# Designing a minibinder against BamD

The target is BamD from Halomonas, an outer membrane protein assembly factor; the sequence used here may be a single domain of it. The site is mostly helical, with nonpolar and aromatic side chains among charged residues and a few loops.

Target sequence: MEPAFEARGVDDVEPALEALIAETREGGEWGSHTGAYEAAFDAIDGALQTVDTDLLGDVRFQSRVQLALLRQAMAEYDEAIGEDGEFVNVLEYQDSFGFVQTAKELLEQHADLYDDETRETLLDAYDQTLTAWPSAVAPETPVMTPGELSASLFQLEATLGEY

Starting binder, 82 residues: QRPTLRLLILRLAVNLLKGYPPFQDAIDNVDDDDDPEDIIAVAAKADDDDDDDNRQILTSGASMLFKAFRIVIDAARDVEDQ

The two are predicted to dock like this:
């Protein structure tokens, strides 16, 4: 962790993105924020100069990105459901759906990195997990509890974690 | 279209924003082949109700870009540490 954070460029990105978030939160038109967005993109480009582009074809990298998205989905879903098992936050339901969908799309885009058996296992597990979200609109009653979602995600995490 | 880590970060951010209905509505007619950076800009300009929705699209865009960057960089470090 420390050596990668000390690489030049990476230390510049987080302040630029935090400044962009703070600035846009205050409001204003796109035209007043283009400079801050350009600075953030430039900082990202600078940080990426130190990262090996061979990673895009690396199954370990792709699996870790999927894992990170799935962990974010679990965190959001856990926040979406209250102690009584009812939805208390529809936006966190929607965000969790987006995280799992994005992870599956990433798998589909890089399916050739996985052998046929592993790919089929992952796709089946994604499809089973996605039954928690019958649509982008939260159902009146959750299809899965947070515990059931965690159990469903475990198969994905165990398979992706072998890389 | 050339795959780069920058393009991956931007595509992740755009995909995560699609869960936000005002953003999704704003990009209905945007070509998927367009640069992800341009998609966020077009979405922020498309809404005639320019106060709350534009602010939320721009802020959510920044937040999702940050999250996508962290995900990609952390994954890259984990691989390099092996």
């Amino acid at each position: 962790m420390e050596p990668a954070f000390e690489a030049r460029g990476v230390d510049d990105v987080e302040p630029a993105l935090e400044a962009l978030i703070a600035e846009t939160r205050e409001g204003g038109e796109w035209g007043s924020h283009t400079g801050a967005y350009e600075a953030a993109f430039d900082a990202i480009d600078g940080a990426l100069q130190t990262v090996d582009t061979d990673l895009l074809g690396d199954v370990r990298f792709q699996s870790r990105v999927q894992l990170a998205l799935l962990r974010q989905a679990m965190a959001e879903y856990d926040e979406a459901i209250g102690e009584d098992g009812e939805f208390v936050n529809v936006l966190e339901y929607q965000d969790s759906f987006g995280f799992v969908q994005t992870a599956k799309e990433l798998l589909e885009q890089h399916a050739d990195l996985y052998d046929d058996e592993t790919r089929e296992t992952l796709l089946d597990a994604y499809d089973q997990t996605l039954t928690a979200w019958p649509s982008a609109v939260a159902p009146e009653t959750p299809v899965m509890t947070p515990g059931e979602l965690s159990a469903s995600l475990f198969q994905l995490e165990a398979t992706l974690g072998e890389y | 279209q050339r795959p780069t880590l920058r393009l991956l970060i931007l595509r992740l951010a755009v995909n995560l924003l699609k869960g936000y209905p005002p953003f999704q509505d704003a990009i209905d007619n945007v070509d998927d082949d367009d640069d992800p950076e341009d998609i966020i800009a077009v979405a922020a300009k498309a809404d005639d109700d320019d106060d709350d929705d534009n602010r939320q699209i721009l802020t959510s865009g920044a937040s999702m870009l940050f999250k996508a960057f962290r995900i990609v960089i952390d994954a890259a470090r984990d691989v390099e540490d092996q």

All structures and outcomes here come from a structure prediction model, and none has been tested experimentally. In each round, a script makes several swaps in the baseline, the best binder so far. Swap positions always refer to the binder.

Round 1. The swaps are R to Q at position 11, L to V at 16 and P to V at 36. Only L16 has a steady contact, with target F99. Predicted affinity stays about level, and the baseline stands. V16 touches target G98 as well as F99, while positions 11 and 36 remain free of the target, so the combination appears to be tolerated.

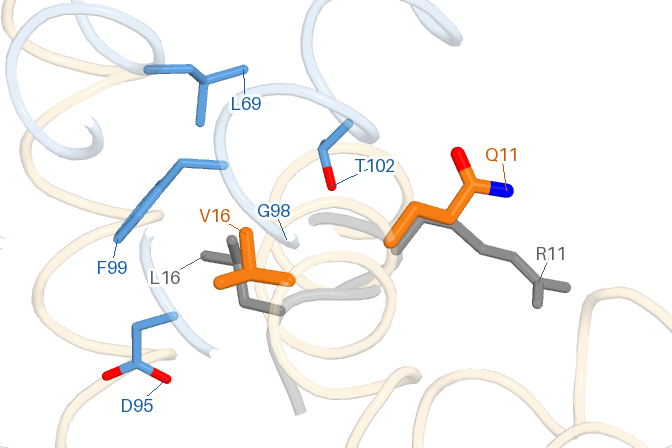
L to V at 16 and R to Q at 11 near target G98, F99 and T102, with old side chains gray, new ones orange and target residues blue. Each close-up shows one of several predicted models, with close polar atoms joined by dashes; the text follows the consensus of the predictions, so the two can differ.

Round 2. We swap L to Y at position 16 and R to K at 77. L16 rests on target F99, and R77 grazes target V10. The verdict is reduced predicted binding. K77 reaches target P3 and F5, but Y16 leaves F99 and only brushes target D95. The large polar ring may fit poorly here.

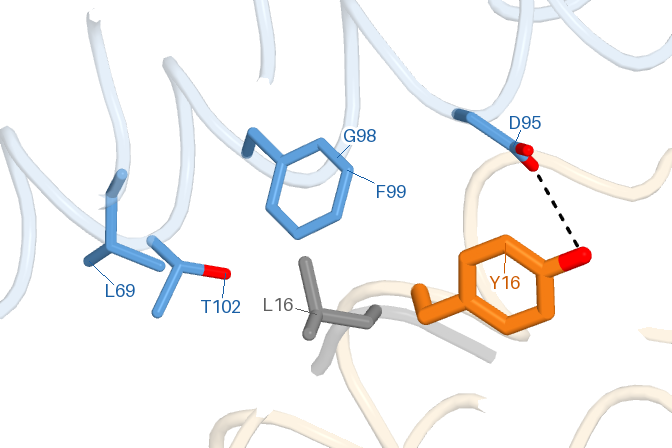
L to Y at 16, with target D95, G98, F99 and T102.

Round 3. The swaps are L to F at position 58 and Q to K at 82. L58 lies against target T24 and W30, its backbone hydrogen-bonded to Y37; Q82 hydrogen-bonds to target R60. For predicted binding, the pair is detrimental. F58 keeps the packing but loses the bond, binder T59 and A62 also lose hydrogen bonds, and K82 has no steady partner. These polar losses may explain the drop.

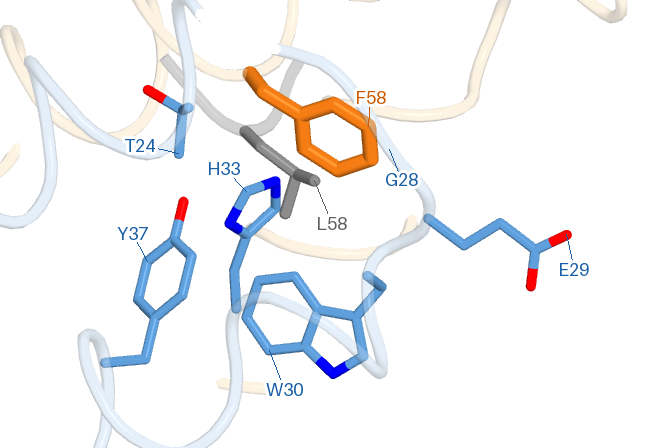
L to F at 58, with target T24, W30, H33 and Y37.

Round 4. We swap L to R at position 58, G to V at 61 and K to E at 67. L58 sits on target T24 and W30, G61 grazes target Y37, and K67 grazes target Q72 and F99. Predicted affinity rises, making this the baseline. R58 adds contact with target E29 and H33 and hydrogen-bonds to the G28 backbone. V61 packs against Y37, while E67 remains marginal. Arginine's long stem and polar tip plausibly suit this loop edge, and valine supplies nonpolar surface that glycine lacks.

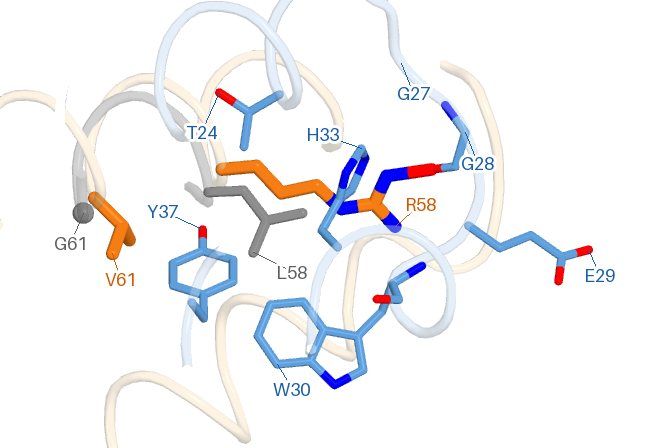
L to R at 58 and G to V at 61, with target G28, W30, H33 and Y37.

Round 5. The swaps are R to E at position 6, E to V at 37 and D to P at 48. R6 forms a salt bridge with target D45, E37 leans on target F41, and D48 brushes target E29. The model's verdict is weaker binding. E6 puts a negative charge beside D45, and neither V37 nor P48 holds a contact. Trading attraction for repulsion is a likely contributor.

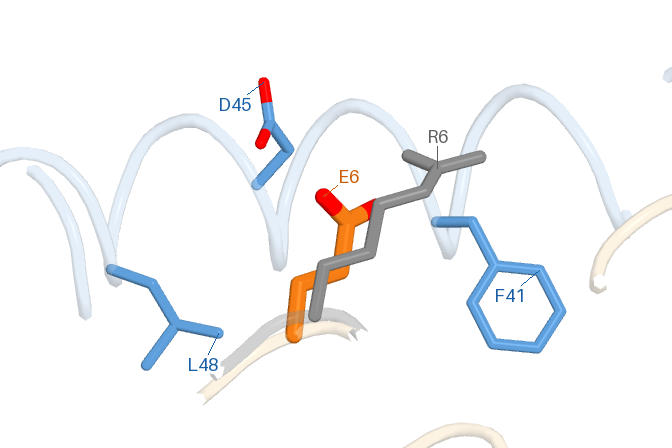
R to E at 6, with target F41, D45 and L48.

Round 6. We swap D to S at position 31, A to E at 44 and R to L at 58. D31 has no steady partner, A44 touches target W30, and R58 spans target T24, E29, W30 and H33. The set is detrimental to predicted binding. S31 stays free and E44 still meets W30, but L58 lacks the hydrogen bonds to target G28 and Y37. This supports a role for arginine without isolating it.

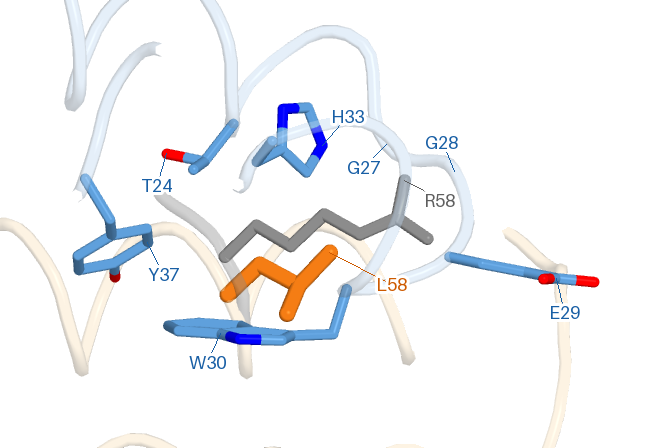
R to L at 58, with target T24, G28, W30 and Y37.

Round 7. The swaps are A to D at position 44, I to M at 71 and V to A at 79. A44 touches target W30, I71 covers target V65, A68 and L69, and V79 nestles among target L55, R60, F61 and R64. Predicted affinity falls sharply. The model finds no reliable placement for the binder, so new contacts cannot be read. Disturbing three packing positions together may be too much.

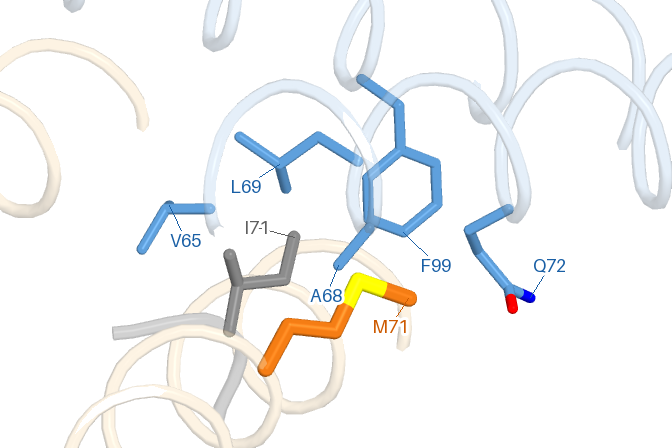
I to M at 71, with target V65, A68 and L69.

Round 8. We swap L to V at position 16 and N to S at 54. L16 rests on target F99; N54 has no steady contact. The verdict is improved predicted binding, and both swaps enter the baseline. V16 meets target G98, F99 and T102, binder M64 gains F99, and S54 stays free. A shorter side chain may let the helices sit closer. Yet V16 also appears in the level result of round 1, so any benefit may depend on the accompanying swaps.

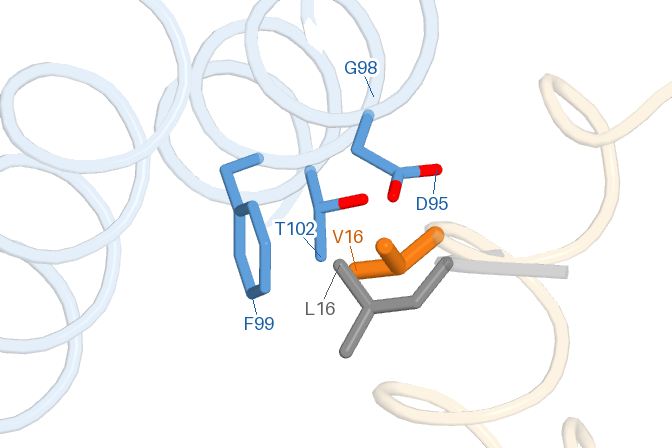
L to V at 16, with target G98, F99 and T102.

Round 9. The swaps are L to G at position 5, R to Y at 58 and F to Y at 66. L5 fills a patch of target L48, V51, L56 and F61, R58 bonds to the target G28 backbone, and F66 lies on target E14 and L17. For predicted binding, this is strongly detrimental. Y66 gains a hydrogen bond to E14, but Y58 loses the bond to G28 and G5 only grazes L48. Emptying the nonpolar patch is probably costly.

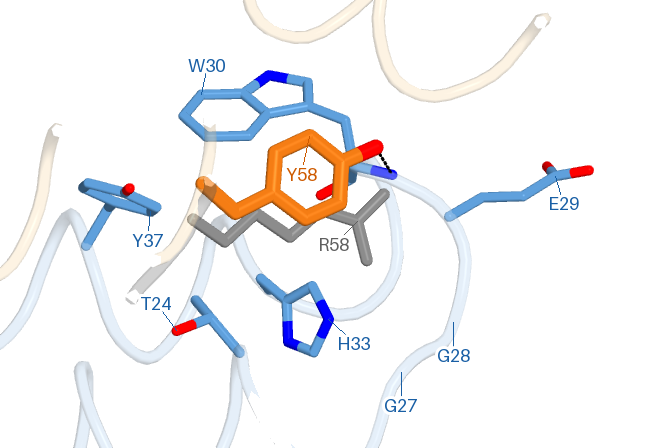
R to Y at 58, with target G28, W30, H33 and Y37.

Round 10. We swap L to V at position 5 and V to Y at 79. Both old residues touch target F61, L5 from the L48 side and V79 from the R64 side. Computed affinity drops steeply. V5 retains only target L48 and L56, while Y79 keeps L55, hydrogen-bonds to target D58 and leaves R60, F61 and R64. Binder V72 loses F61 too. One replacement seems too short and the other too bulky.

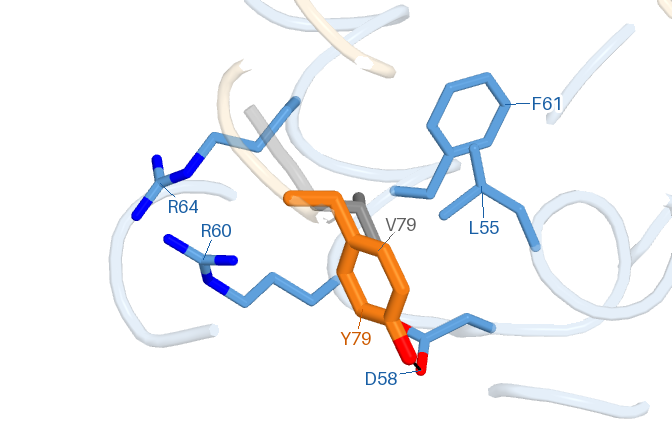
V to Y at 79, with target L55, D58, F61 and R64.

Round 11. The swaps are V to I at position 72 and A to I at 75. Both residues lie against target F61, and A75 also meets R64. The verdict is greatly reduced predicted binding. No dependable complex emerges. The swaps stay nonpolar but add bulk, which suggests there is little spare room here.

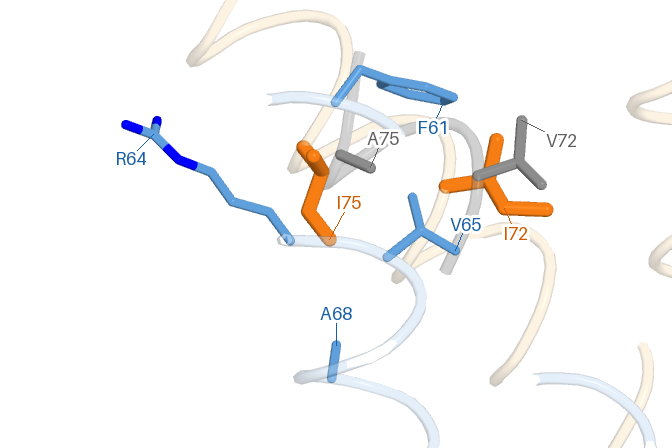
V to I at 72 and A to I at 75, with target F61 and R64.

Round 12. We swap R to Y at position 6, I to R at 9 and A to I at 41. R6 pairs with target D45, I9 packs against target L48, and A41 grazes target W30. The set is highly detrimental to modelled binding. The binder's placement becomes uncertain. Removing a salt bridge and putting a charge against leucine could both contribute.

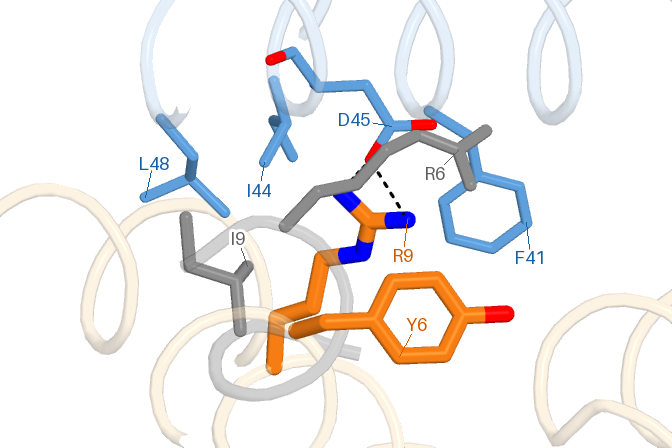
R to Y at 6 and I to R at 9, with target D45 and L48.

Round 13. The swaps are L to K at position 5 and I to S at 71. L5 covers the patch around target L48 and L56, and I71 covers target V65, A68 and L69. Predicted affinity falls a long way. The model cannot settle on a bound arrangement, plausibly because both nonpolar patches now face polar side chains.

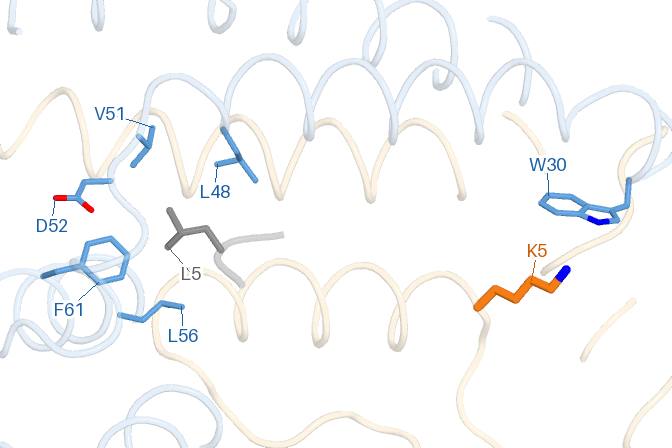
L to K at 5, with the variant laid onto the earlier design's pose beside target L48, V51, L56 and F61.

Round 14. We swap R to D at position 6, R to I at 70 and Q to E at 82. R6 and R70 form salt bridges with target D45 and E14 respectively, and Q82 bonds to target R60. The computed verdict is much weaker binding. E82 gains a salt bridge to target R64, but I70 has no steady partner and D6 sits beside the like charge of D45. Binder L8 and I9 also lose packing. As in round 5, an acid at position 6 looks unfavorable.

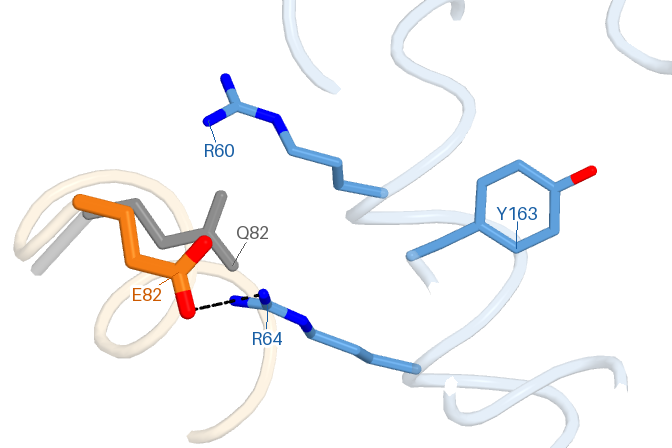
Q to E at 82, with target R60 and R64.

Round 15. The swaps are Y to R at position 20 and D to S at 50. Y20 rests on target L91, and D50 has no steady contact. For predicted binding, the pair is beneficial, and it joins the baseline. R20 keeps L91 and adds a salt bridge to target D95, while S50 stays free. The bridge is the likelier cause, though removing an acid may also help against this acidic target.

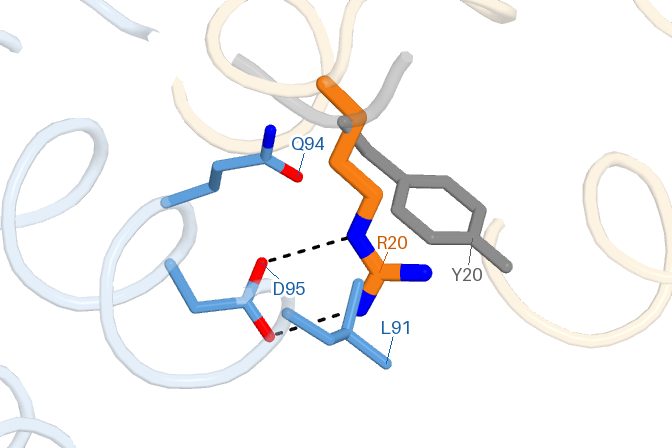
Y to R at 20, with target L91, Q94 and D95.

Round 16. We swap I to E at position 40, A to H at 62 and F to Q at 66. I40 grazes target Y37, A62 sits against target L20 and I21, and F66 lies on target E14 and L17. Expected affinity falls markedly. E40 meets target Y37 and F41, H62 adds Y37, and Q66 keeps only L17. Binder D48 and R58 lose hydrogen bonds to the target backbone. The new polar groups may crowd a largely nonpolar surface.

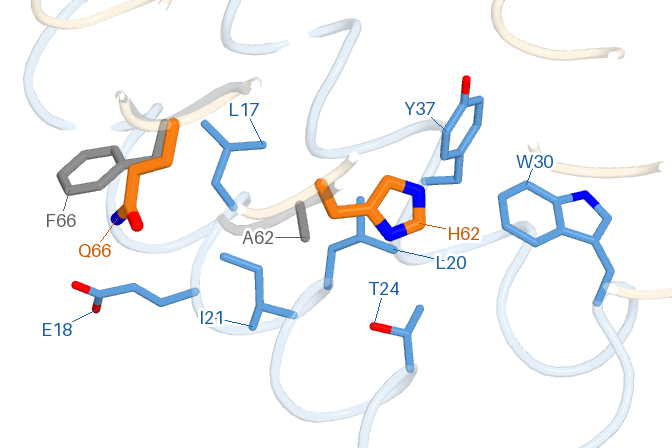
A to H at 62 and F to Q at 66, with target L17, L20, I21 and Y37.

Round 17. The swaps are F to Q at position 66, E to K at 67 and V to F at 79. F66 covers target E14 and L17, E67 brushes target Q72, and V79 fits beside target F61 and R64. The verdict is a large loss of predicted binding. K67 gains a salt bridge to target E76, but Q66 loses E14 and F79 shifts toward target D58, away from F61 and R64. As in round 10, a ring seems too large for position 79.

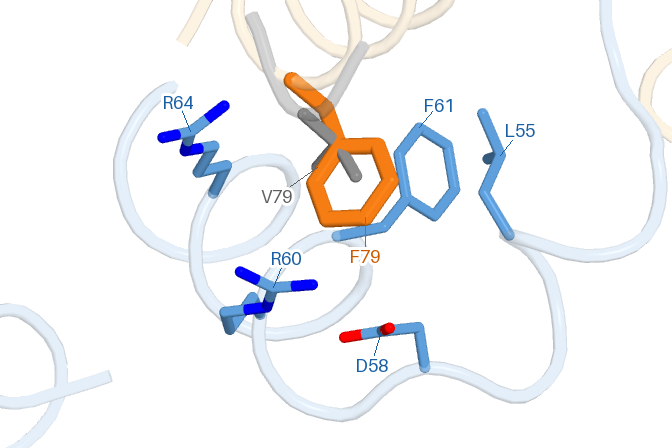
V to F at 79, with target D58, F61 and R64.

The best design is the baseline from round 15, which carries the swaps of rounds 4, 8 and 15. It is predicted to bind far better than the start, and the model is confident of its interface.

Final binder: QRPTLRLLILRLAVNVLKGRPPFQDAIDNVDDDDDPEDIIAVAAKADDDSDDDSRQIRTSVASMLFEAFRIVIDAARDVEDQ

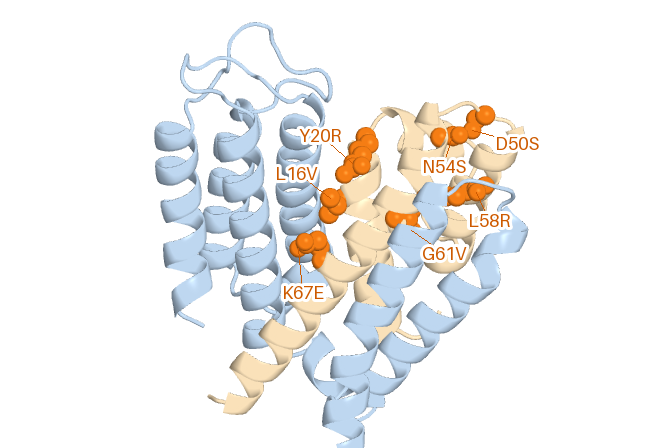
The final complex, with the target pale blue, the binder pale orange and side chains that differ from the start as orange spheres.

What does this target want? Since every round combines swaps, preferences at single positions are inferences. The predictions favor a closely fitted nonpolar core. Binder L5, L8 and I9 cover the patch around target L48, L56 and F61, while compact V72, A75, A76 and V79 surround F61. Binder I71 covers target V65, A68 and L69; A62 and F66 lie along target L17, L20 and I21; and valines at 16 and 61 meet target F99 and Y37 respectively.

Around that core, the predictions favor arginine at 6 for target D45, at 20 for target D95 and at 58 for the target G28 backbone. They disfavor acids at 6, shorter or charged residues at 5, polar replacements at 9, 66 and 71, extra bulk at 62, 72 and 75, and rings at 16, 58 and 79. In these models, a new hydrogen bond or salt bridge looks most useful when the existing packing survives.